# Mutations in a minibinder directed at PagP

The binder covered a largely hydrophobic stretch of β-strands on the lipid A acyltransferase PagP from Legionellaceae. Leucine, valine, alanine and glycine made up much of this surface, which was bordered by aromatic residues and lysines. All structures and binding outcomes described here are computed predictions, with no affinity measurements behind them.

Target sequence: MKRLISCLTIICALNRSAAAETTSSPCSRWISLLKPVCQRIHQTWTEGHDDMYFSGYAWHNRYTYRPEKIKSYNEAAWGGGLGKSLFDEKGNWHGLYAIAFLDSHRHIEPAVGYAYLKTASVNKDIKAGLGYSVLVTSRVDYDNVPFPGALPWVALFYKRTTVAATYIPGSAGAGNVLYILGKISL

Starting binder, 91 residues: NSSDDEEEEEKIRLAFRLGALGLILMDAKDDPEASPEEIRALRRLTRESMEELRKRVGDDPAGAAYRLLLIVVSAFIAESEAEEAAAEASN

Here is the predicted structure of the unmutated complex.
Amino acid sequence: MKRLISCLTIICALNRSAAAETTSSPCSRWISLLKPVCQRIHQTWTEGHDDMYFSGYAWHNRYTYRPEKIKSYNEAAWGGGLGKSLFDEKGNWHGLYAIAFLDSHRHIEPAVGYAYLKTASVNKDIKAGLGYSVLVTSRVDYDNVPFPGALPWVALFYKRTTVAATYIPGSAGAGNVLYILGKISL
Amino acid sequence: NSSDDEEEEEKIRLAFRLGALGLILMDAKDDPEASPEEIRALRRLTRESMEELRKRVGDDPAGAAYRLLLIVVSAFIAESEAEEAAAEASN
């Protein structure tokens, strides 16, 4: 109960800040519960720093896959992308991204999404973040029909450099893949 | 081996629970109506969940993702403690 109240209080505080810009038309058609998210996405796009994303590794969980299957999989999931991001007034991170990388079977997998990470300082130079991303992606196996998803993200930030990881949950022999991402803010 | 599969699934469940607790704890730091007792209870629950996951991960070489999560949640707990100490010093 109080956890939900805490989340609502944060949303209300953000809404009060955004209310000074109530003339923003891109978010006016969203329902009121989603308007603060829309405003933050709009802010990230318009005020955010430019990002370059690099990907080069997809780790299949060694305990849910047979070793011979892992040898057959492409774990060199190199790829790249562009995005926009910012740290908000509370120090939390918001990112918009468009990336493409090779999947386990060497097919190109595009993803476009928005990530939100709550942050805390590890020390004066490093921030740690945890949160999630919502995204739209497609796969050749599904005739490249776009579909939505949500994935957990964890990250470490050092100056303009970020190392992030996301995990695709699943069952034995399917899913349970860790993707490692690098990001440089320009 | 099906027993290894069940252990890995339990670690994944603990990781998602820990992540949720960490996010809730960080939300509470921005809530002016959250009592210090409530925040301490959240920290204790989060720390207990963190230690349970840490025990299950142990020295497993394949546990790097879990260890990254443990680092992040440790930082969240530390920031919550520091903010409480700062608030009490200003009284």

Two binder helices formed the starting interface. Helix 1 ran from Glu8, hydrogen-bonded to target Asn61, past Phe16 and Leu23 to Asp27, which formed a salt bridge with target Lys118. Helix 3 laid Leu68, Leu69, Val72 and Phe76 across the strands. Each mutant was made from the running best, initially the starting binder, and compared with it.

## 1. Proline in place of Ala62

Our model suggested that proline in place of Ala62 enhanced recognition of the target. Both residues rested against target Trp59, while new contacts joined binder Pro61 to target Trp59, binder Asp4 to target Tyr63 and binder Leu68 to target Ala155. Proline is often tolerated in the first turn of a helix, and its rigidity may have steadied the start of helix 3. This mutant became the running best.

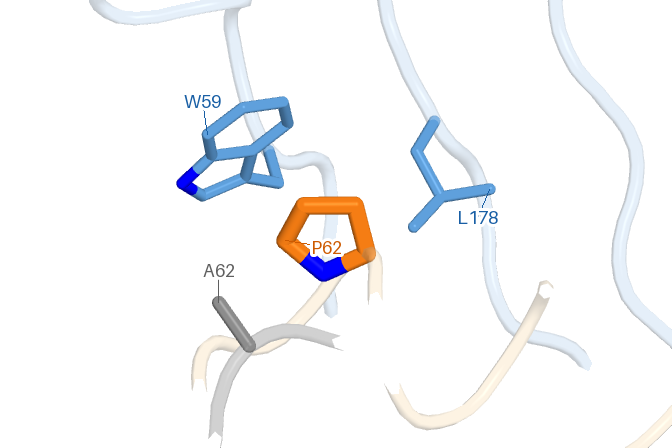
Proline (orange) in place of Ala62 (gray) near target Trp59 and Leu178 (blue), with the old binder laid onto the new pose. The close-ups each come from a single predicted structure, whose polar contacts are dashed; only those that persist from model to model count as bonds in the text.

## 2. Isoleucine in place of Phe16

Isoleucine in place of Phe16 was predicted to leave the binder holding the target about as tightly. The phenylalanine ring reached from helix 1 to target Pro152, whereas the shorter isoleucine found no lasting partner. That contact apparently contributed little, and the mutation was not kept.

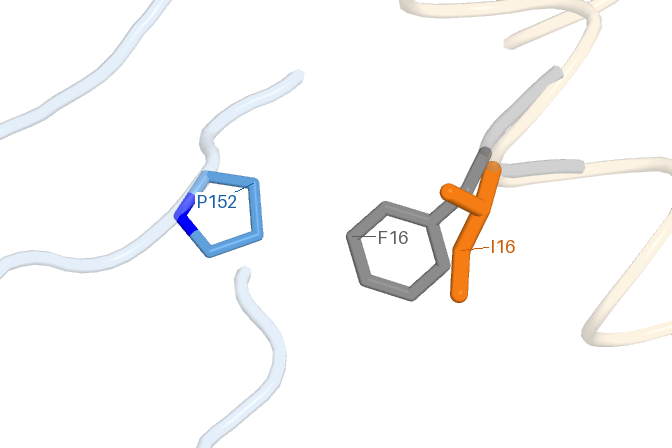
Isoleucine in place of Phe16, shown with target Pro152.

## 3. Tryptophan in place of Asp4

With tryptophan in place of Asp4, the running best was roughly matched in predicted binding. Aspartate, near the start of helix 1, touched target Tyr63, and the larger indole also reached target Thr64. Extra contact with this peripheral loop seemed to offer little, so Asp4 stayed.

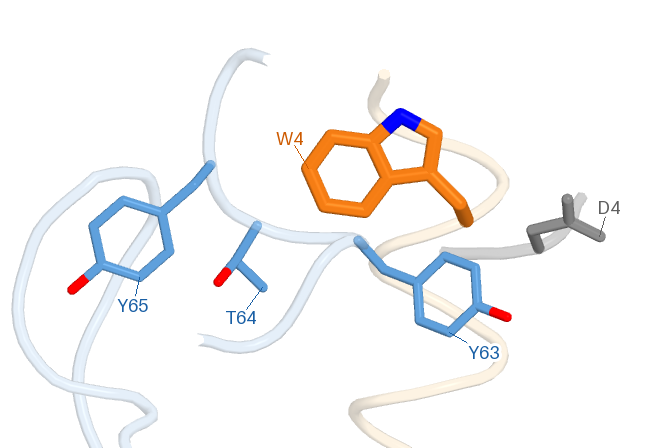
Tryptophan in place of Asp4, shown with target Tyr63, Thr64 and Tyr65.

## 4. Valine in place of Asp5 and glycine in place of Asp60

The mutant with valine in place of Asp5 and glycine in place of Asp60 bound better, according to the prediction. Val5 only grazed target Tyr63, against which the aspartate had rested, and binder loop position 60 had no stable contact before or after. Elsewhere, binder Glu8 regained its hydrogen bond to target Asn61.

Contacts at the mutated sites did not explain the gain. Removing two negative charges or freeing the loop before helix 3 might have helped, but neither mutation was tested alone. Both were carried forward.

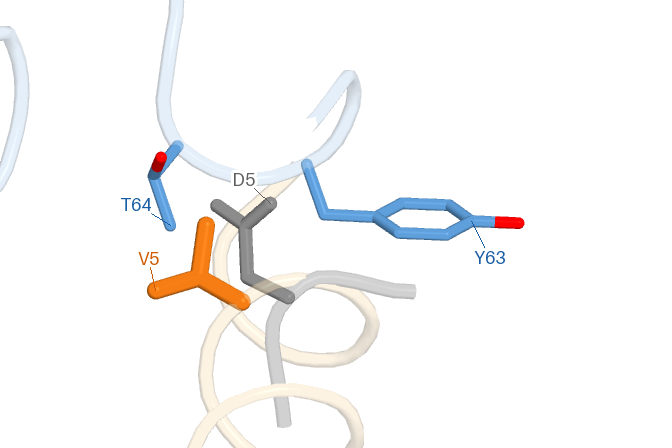
Valine in place of Asp5, shown with target Tyr63 and Thr64.

## 5. Lysine in place of Glu79

Our model suggested that lysine in place of Glu79 had little effect on recognition. Lysine preserved the contact between helix 3 and target Ala120 and added a hydrogen bond to the backbone of target Thr119. Tolerance of this reversal implied that the sign of the charge mattered little here. The running best was unchanged.

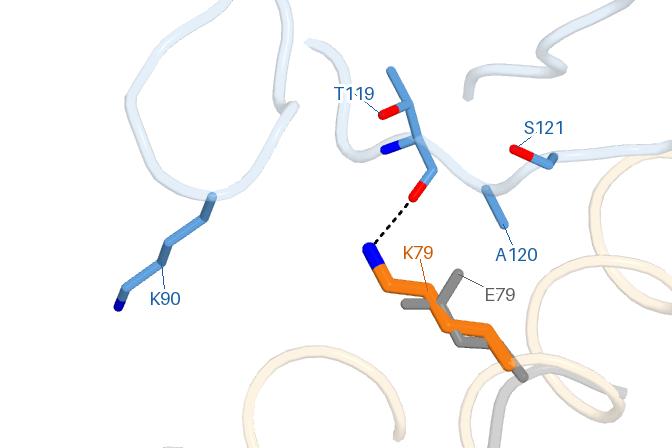
Lysine in place of Glu79, shown with target Lys90, Thr119, Ala120 and Ser121.

## 6. Mutations at Glu8, Asp27 and Phe76

Aspartate in place of Glu8, serine in place of Asp27 and leucine in place of Phe76 were predicted to leave the binder attached far less tightly. Glu8 had engaged target Asn61 and Tyr63, Asp27 had paired with target Lys118, and Phe76 had covered target Lys118, Thr119, Ala120 and Leu130.

The mutant could not be placed reliably on the target. Losing both a charge partner and a broad ring around target Lys118 was a plausible cause, although the three effects were not separated. None of the mutations was kept.

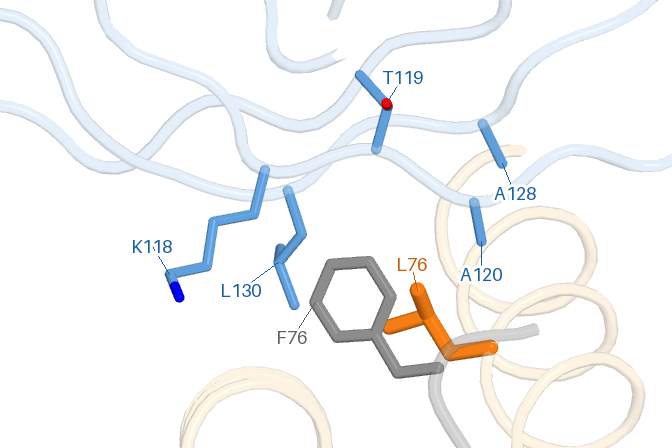
Leucine in place of Phe76, shown with target Lys118, Thr119, Ala120 and Leu130.

## 7. Methionine in place of Leu68

With methionine in place of Leu68, the running best was outperformed in predicted binding. Leucine had contacted target Val154, Ala155 and Leu156 from helix 3. Methionine retained these partners and extended to target Val163 and Ala164. Its longer, unbranched side chain probably followed the nonpolar surface onto the next strand more easily. This mutant became the running best.

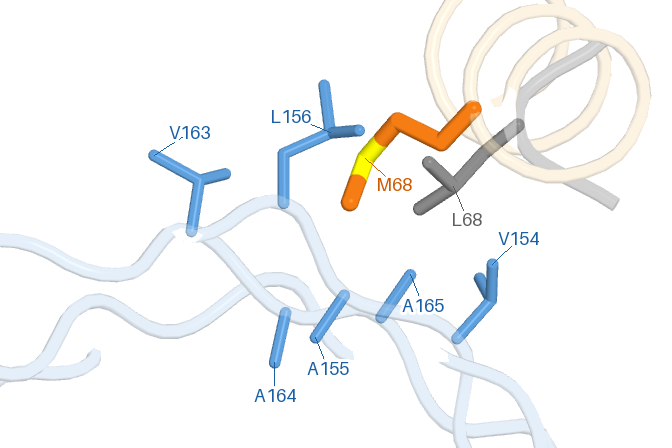
Methionine in place of Leu68, shown with target Val154, Ala155, Leu156, Val163 and Ala164.

## 8. Glutamine in place of Val5

The mutant with glutamine in place of Val5 bound about equally well in the prediction. Valine lay against target Tyr63 in the running best, while glutamine only brushed it. This edge position did not appear to need a hydrophobic side chain. The mutant was set aside.

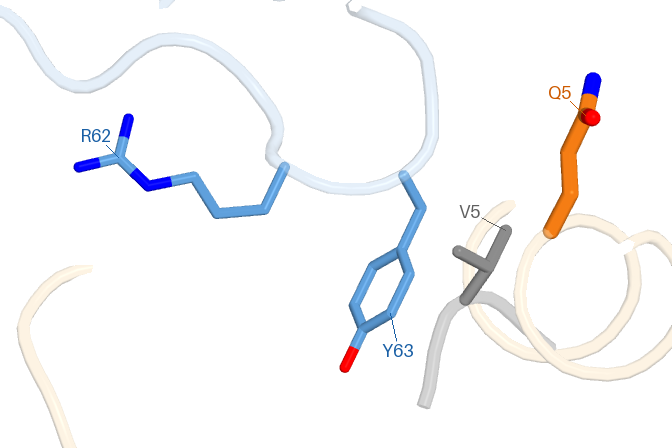
Glutamine in place of Val5, shown with target Arg62 and Tyr63.

## 9. Mutations at Leu23, Pro62 and Val72

Our model suggested that methionine in place of Leu23, isoleucine in place of Pro62 and arginine in place of Val72 severely hindered recognition. Leu23 had contacted target Lys118 and Leu130, Pro62 had met target Trp59, and Val72 had faced target Ala128, Gly129 and Leu130.

No dependable arrangement of the complex emerged. A long, charged arginine would probably fit poorly against that close, nonpolar patch, but the other mutations could also have contributed. The running best stood.

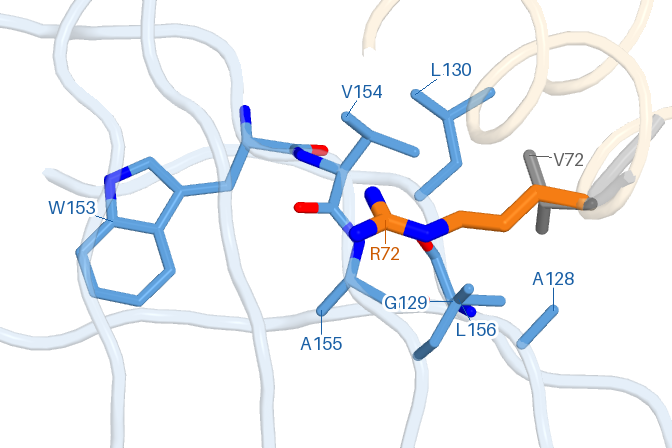
Arginine in place of Val72 near target Ala128, Gly129, Leu130 and Val154, with the mutant laid onto the earlier design's pose.

## 10. Methionine in place of Asp27

Methionine in place of Asp27 was expected to leave the binder holding the target less tightly. The salt bridge from helix 1 to target Lys118 gave way to a glancing contact. Because this mutation came alone, it pointed to a useful charge pair that a neutral, hydrophobic side chain could not replace. Asp27 was retained.

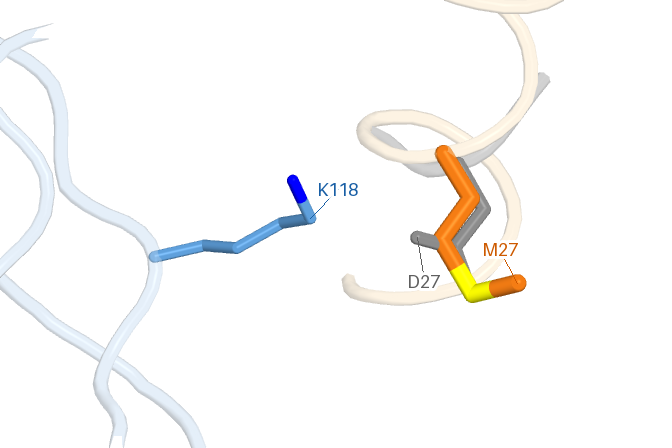
Methionine in place of Asp27, shown with target Lys118.

## 11. Mutations at Leu23, Ile71 and Glu79

With threonine in place of Leu23, tryptophan in place of Ile71 and tyrosine in place of Glu79, the running best remained by far the better predicted binder. Thr23 scarcely reached target Lys118 and Leu130, which leucine had covered. Trp71 kept isoleucine's partners, target Val122 and Leu156, and Tyr79 met target Ala120 more fully than glutamate had.

Binder Met68 lost target Ala164, binder Val72 lost target Leu130, and binder Asp30 still touched target Lys90 but without their salt bridge. A smaller residue at 23 and a bulkier one at 71 may have shifted the helices, though no single cause was isolated. The mutant was discarded.

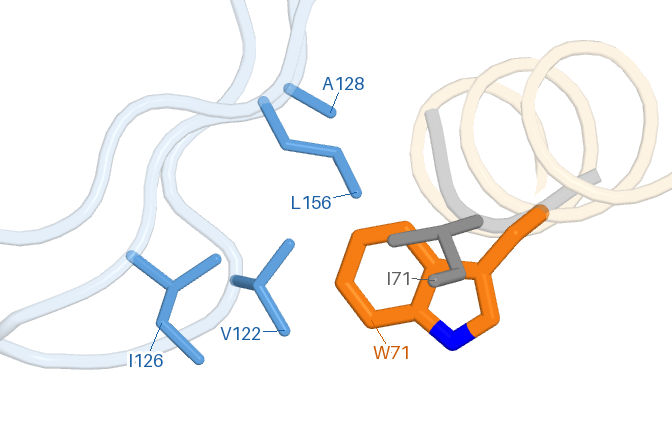
Tryptophan in place of Ile71, shown with target Val122, Ile126, Ala128 and Leu156.

## 12. Phenylalanine in place of Glu8

The mutant with phenylalanine in place of Glu8 was computed to bind about equally well. In the running best, glutamate contacted target Tyr63 but no longer hydrogen-bonded to target Asn61. The ring touched both, again suggesting little benefit from more contact with this loop. Glu8 stayed.

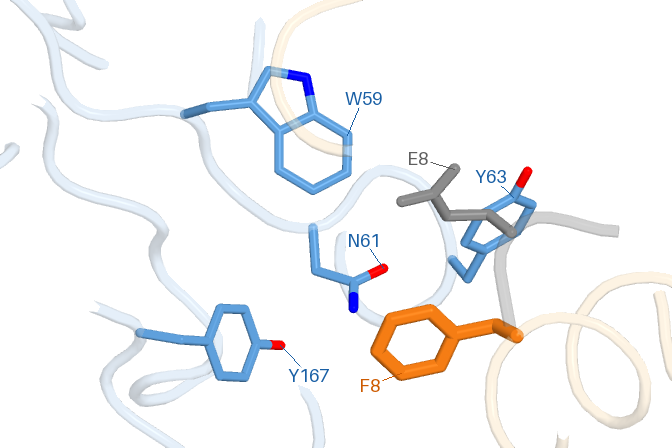
Phenylalanine in place of Glu8, shown with target Trp59, Asn61, Tyr63 and Tyr167.

## 13. Mutations at Leu23, Ala65 and Ala75

Our model suggested that valine in place of Leu23, tryptophan in place of Ala65 and aspartate in place of Ala75 greatly impaired recognition. Leu23 had covered target Lys118 and Leu130, Ala65 had sat against target Leu178, and Ala75 had faced target Ala120 and Val122.

The mutant's placement was too uncertain to assign contacts. Shorter reach at 23, crowding at 65 or a buried charge at 75 could each have been responsible. None was carried forward.

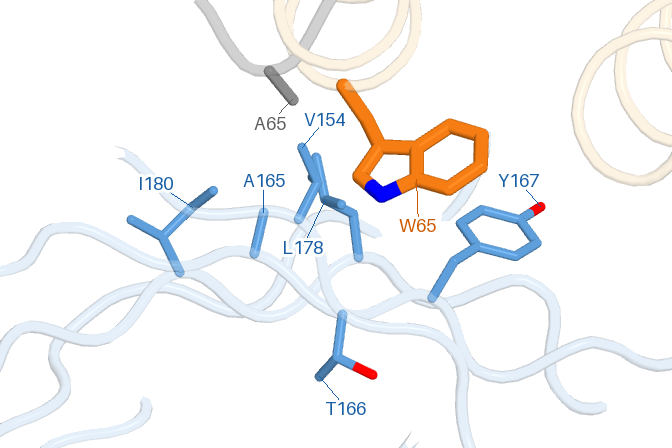
Tryptophan in place of Ala65, shown with target Ala165, Tyr167, Leu178 and Ile180.

## 14. Glutamate in place of Asp30

Glutamate in place of Asp30 was predicted to leave binding about as tight as before. Either acid formed a salt bridge from helix 1 to target Lys90, and the longer glutamate also lay against that lysine. With the charge pair conserved, the added length seemed unimportant, and Asp30 remained.

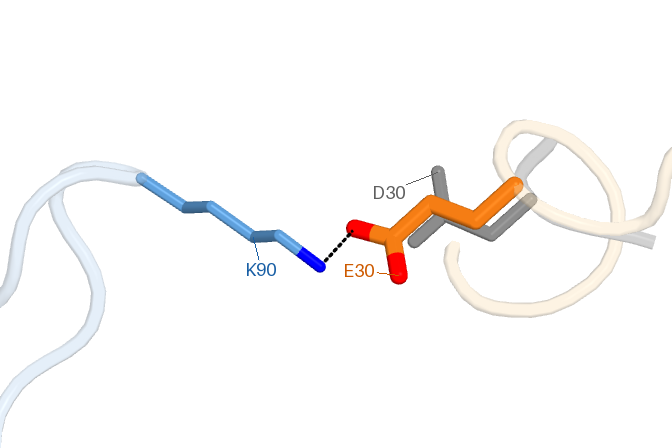
Glutamate in place of Asp30, shown with target Lys90.

## 15. Alanine in place of Asp4 and glutamine in place of Val5

With alanine in place of Asp4 and glutamine in place of Val5, the running best was approximately equalled in modelled binding. Position 4 gained a contact with target Tyr63 while position 5 largely gave one up. The tip of helix 1 appeared permissive, and the running best did not change.

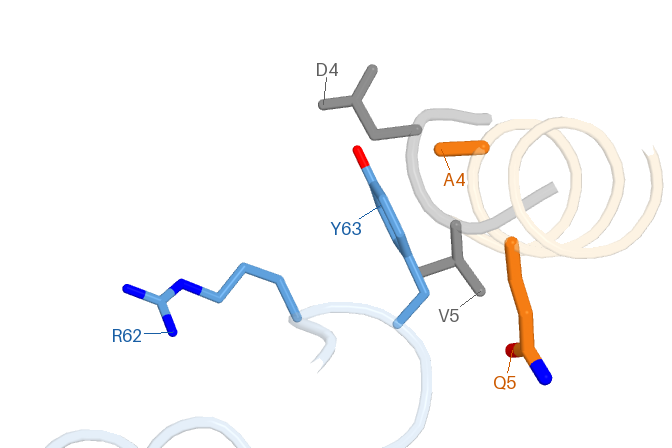
Alanine in place of Asp4 and glutamine in place of Val5, shown with target Arg62 and Tyr63.

## 16. Mutations at Ile12, Val72 and Ala75

The mutant with valine in place of Ile12, isoleucine in place of Val72 and valine in place of Ala75 bound far worse, by prediction. Position 12 only skimmed target Tyr167 in either form. Ile72 stayed over target Ala128 and Gly129 but exchanged target Leu130 for Val154, and Val75 kept target Ala120 and Val122.

Farther away, binder Val5, Pro61 and Met68 lost target Tyr63, Tyr57 and Val163, respectively. Added bulk at 72 and 75 may have propped helix 3 away from the strands, although the mutations were not tested separately. All three were dropped.

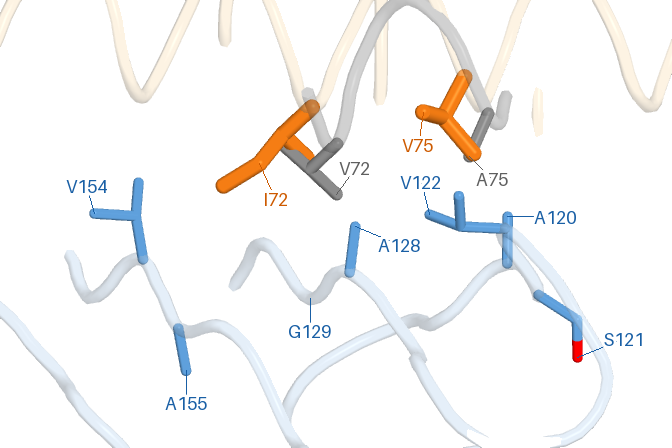
Isoleucine in place of Val72 and valine in place of Ala75, shown with target Ala120, Val122, Ala128, Gly129 and Val154.

## 17. Mutations at Asp4, Val5 and Val72

Our model suggested that alanine in place of Asp4, glutamine in place of Val5 and alanine in place of Val72 enhanced recognition. Position 4 remained without a stable partner, and Gln5 contacted target Tyr63 as valine had. Ala72 only lightly touched target Ala128, Gly129 and Leu130, where valine had pressed, while binder Met26 gained target Lys118 and binder Glu79 gained target Ala120.

The first two mutations had made no clear difference in mutant 15, so the gain was attributable to Ala72. A smaller side chain probably let the neighboring residues settle more comfortably onto the strands. All three mutations entered the running best.

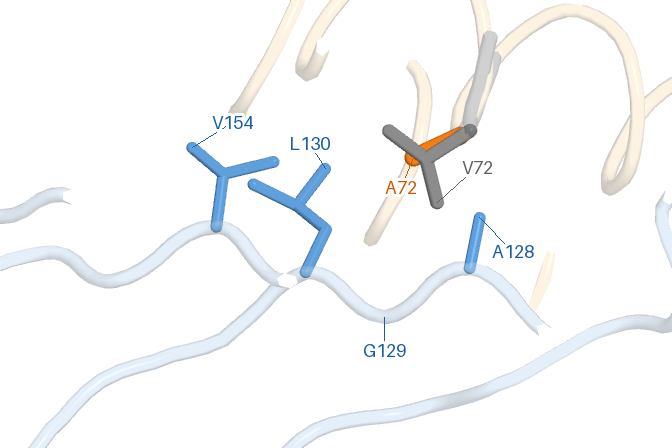
Alanine in place of Val72, shown with target Ala128, Gly129, Leu130 and Val154.

## 18. Phenylalanine in place of Glu8, with Ala72 present

Phenylalanine in place of Glu8 was again predicted to leave the binder holding the target about as tightly. The ring kept glutamate's contact with target Tyr63 and added target Asn61 and Tyr167, while binder Gln5 lost target Tyr63. As in mutant 12, wider contact here brought no evident advantage, and the mutation was not kept.

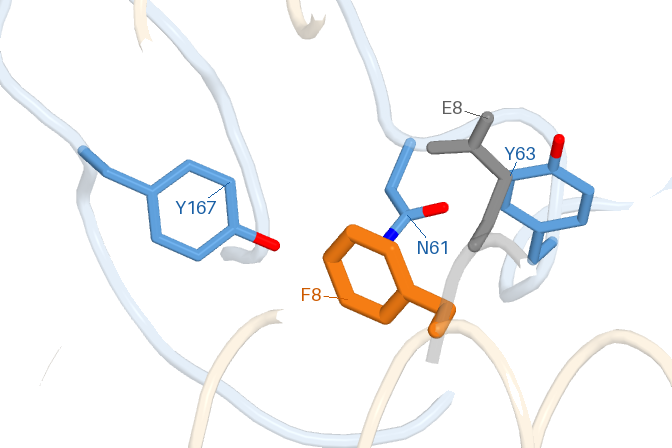
Phenylalanine in place of Glu8, shown with target Asn61, Tyr63 and Tyr167.

## The final design and the preferences of the target

Mutant 17 was the best design overall, with far better predicted binding than the starting binder. It differed from the start by Ala4, Gln5, Gly60, Pro62, Met68 and Ala72.

Final sequence: NSSAQEEEEEKIRLAFRLGALGLILMDAKDDPEASPEEIRALRRLTRESMEELRKRVGDGPPGAAYRMLLIAVSAFIAESEAEEAAAEASN

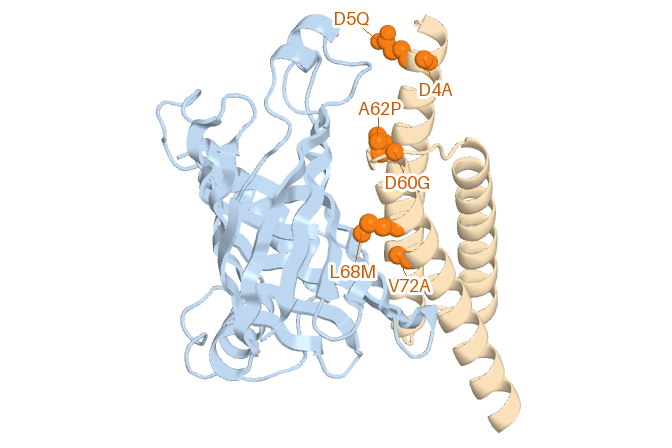
The final complex, with the target in pale blue, the binder in pale orange and the side chains that differ from the start as orange spheres.

The predictions favored a nonpolar face on helix 3, with side chains sized to the strands beneath. Flexible methionine at 68 spanned target Val154 to Leu156 and reached Val163 and Ala164, while alanine was preferred to valine at 72, opposite target Ala128 and Gly129. Proline at 62 suited the start of the helix beside target Trp59. On helix 1, the clearest preference was for aspartate at 27, paired with target Lys118.

Binder Leu23 and Phe76 covered target Lys118 and Leu130, and binder Ala65, Ile71 and Ala75 extended the nonpolar face. Mutants that shortened 23 or 76, or added bulk or charge at 65, 71, 72 or 75, were all predicted to bind far worse, although each carried several mutations. The substitutions tried at 4, 16, 30 and 79 in isolation changed little, as did glutamine at 5 and phenylalanine at 8. Overall, the predictions favored preserving the salt bridge to target Lys118 and avoiding crowding beneath helix 3 over adding contacts at the rim.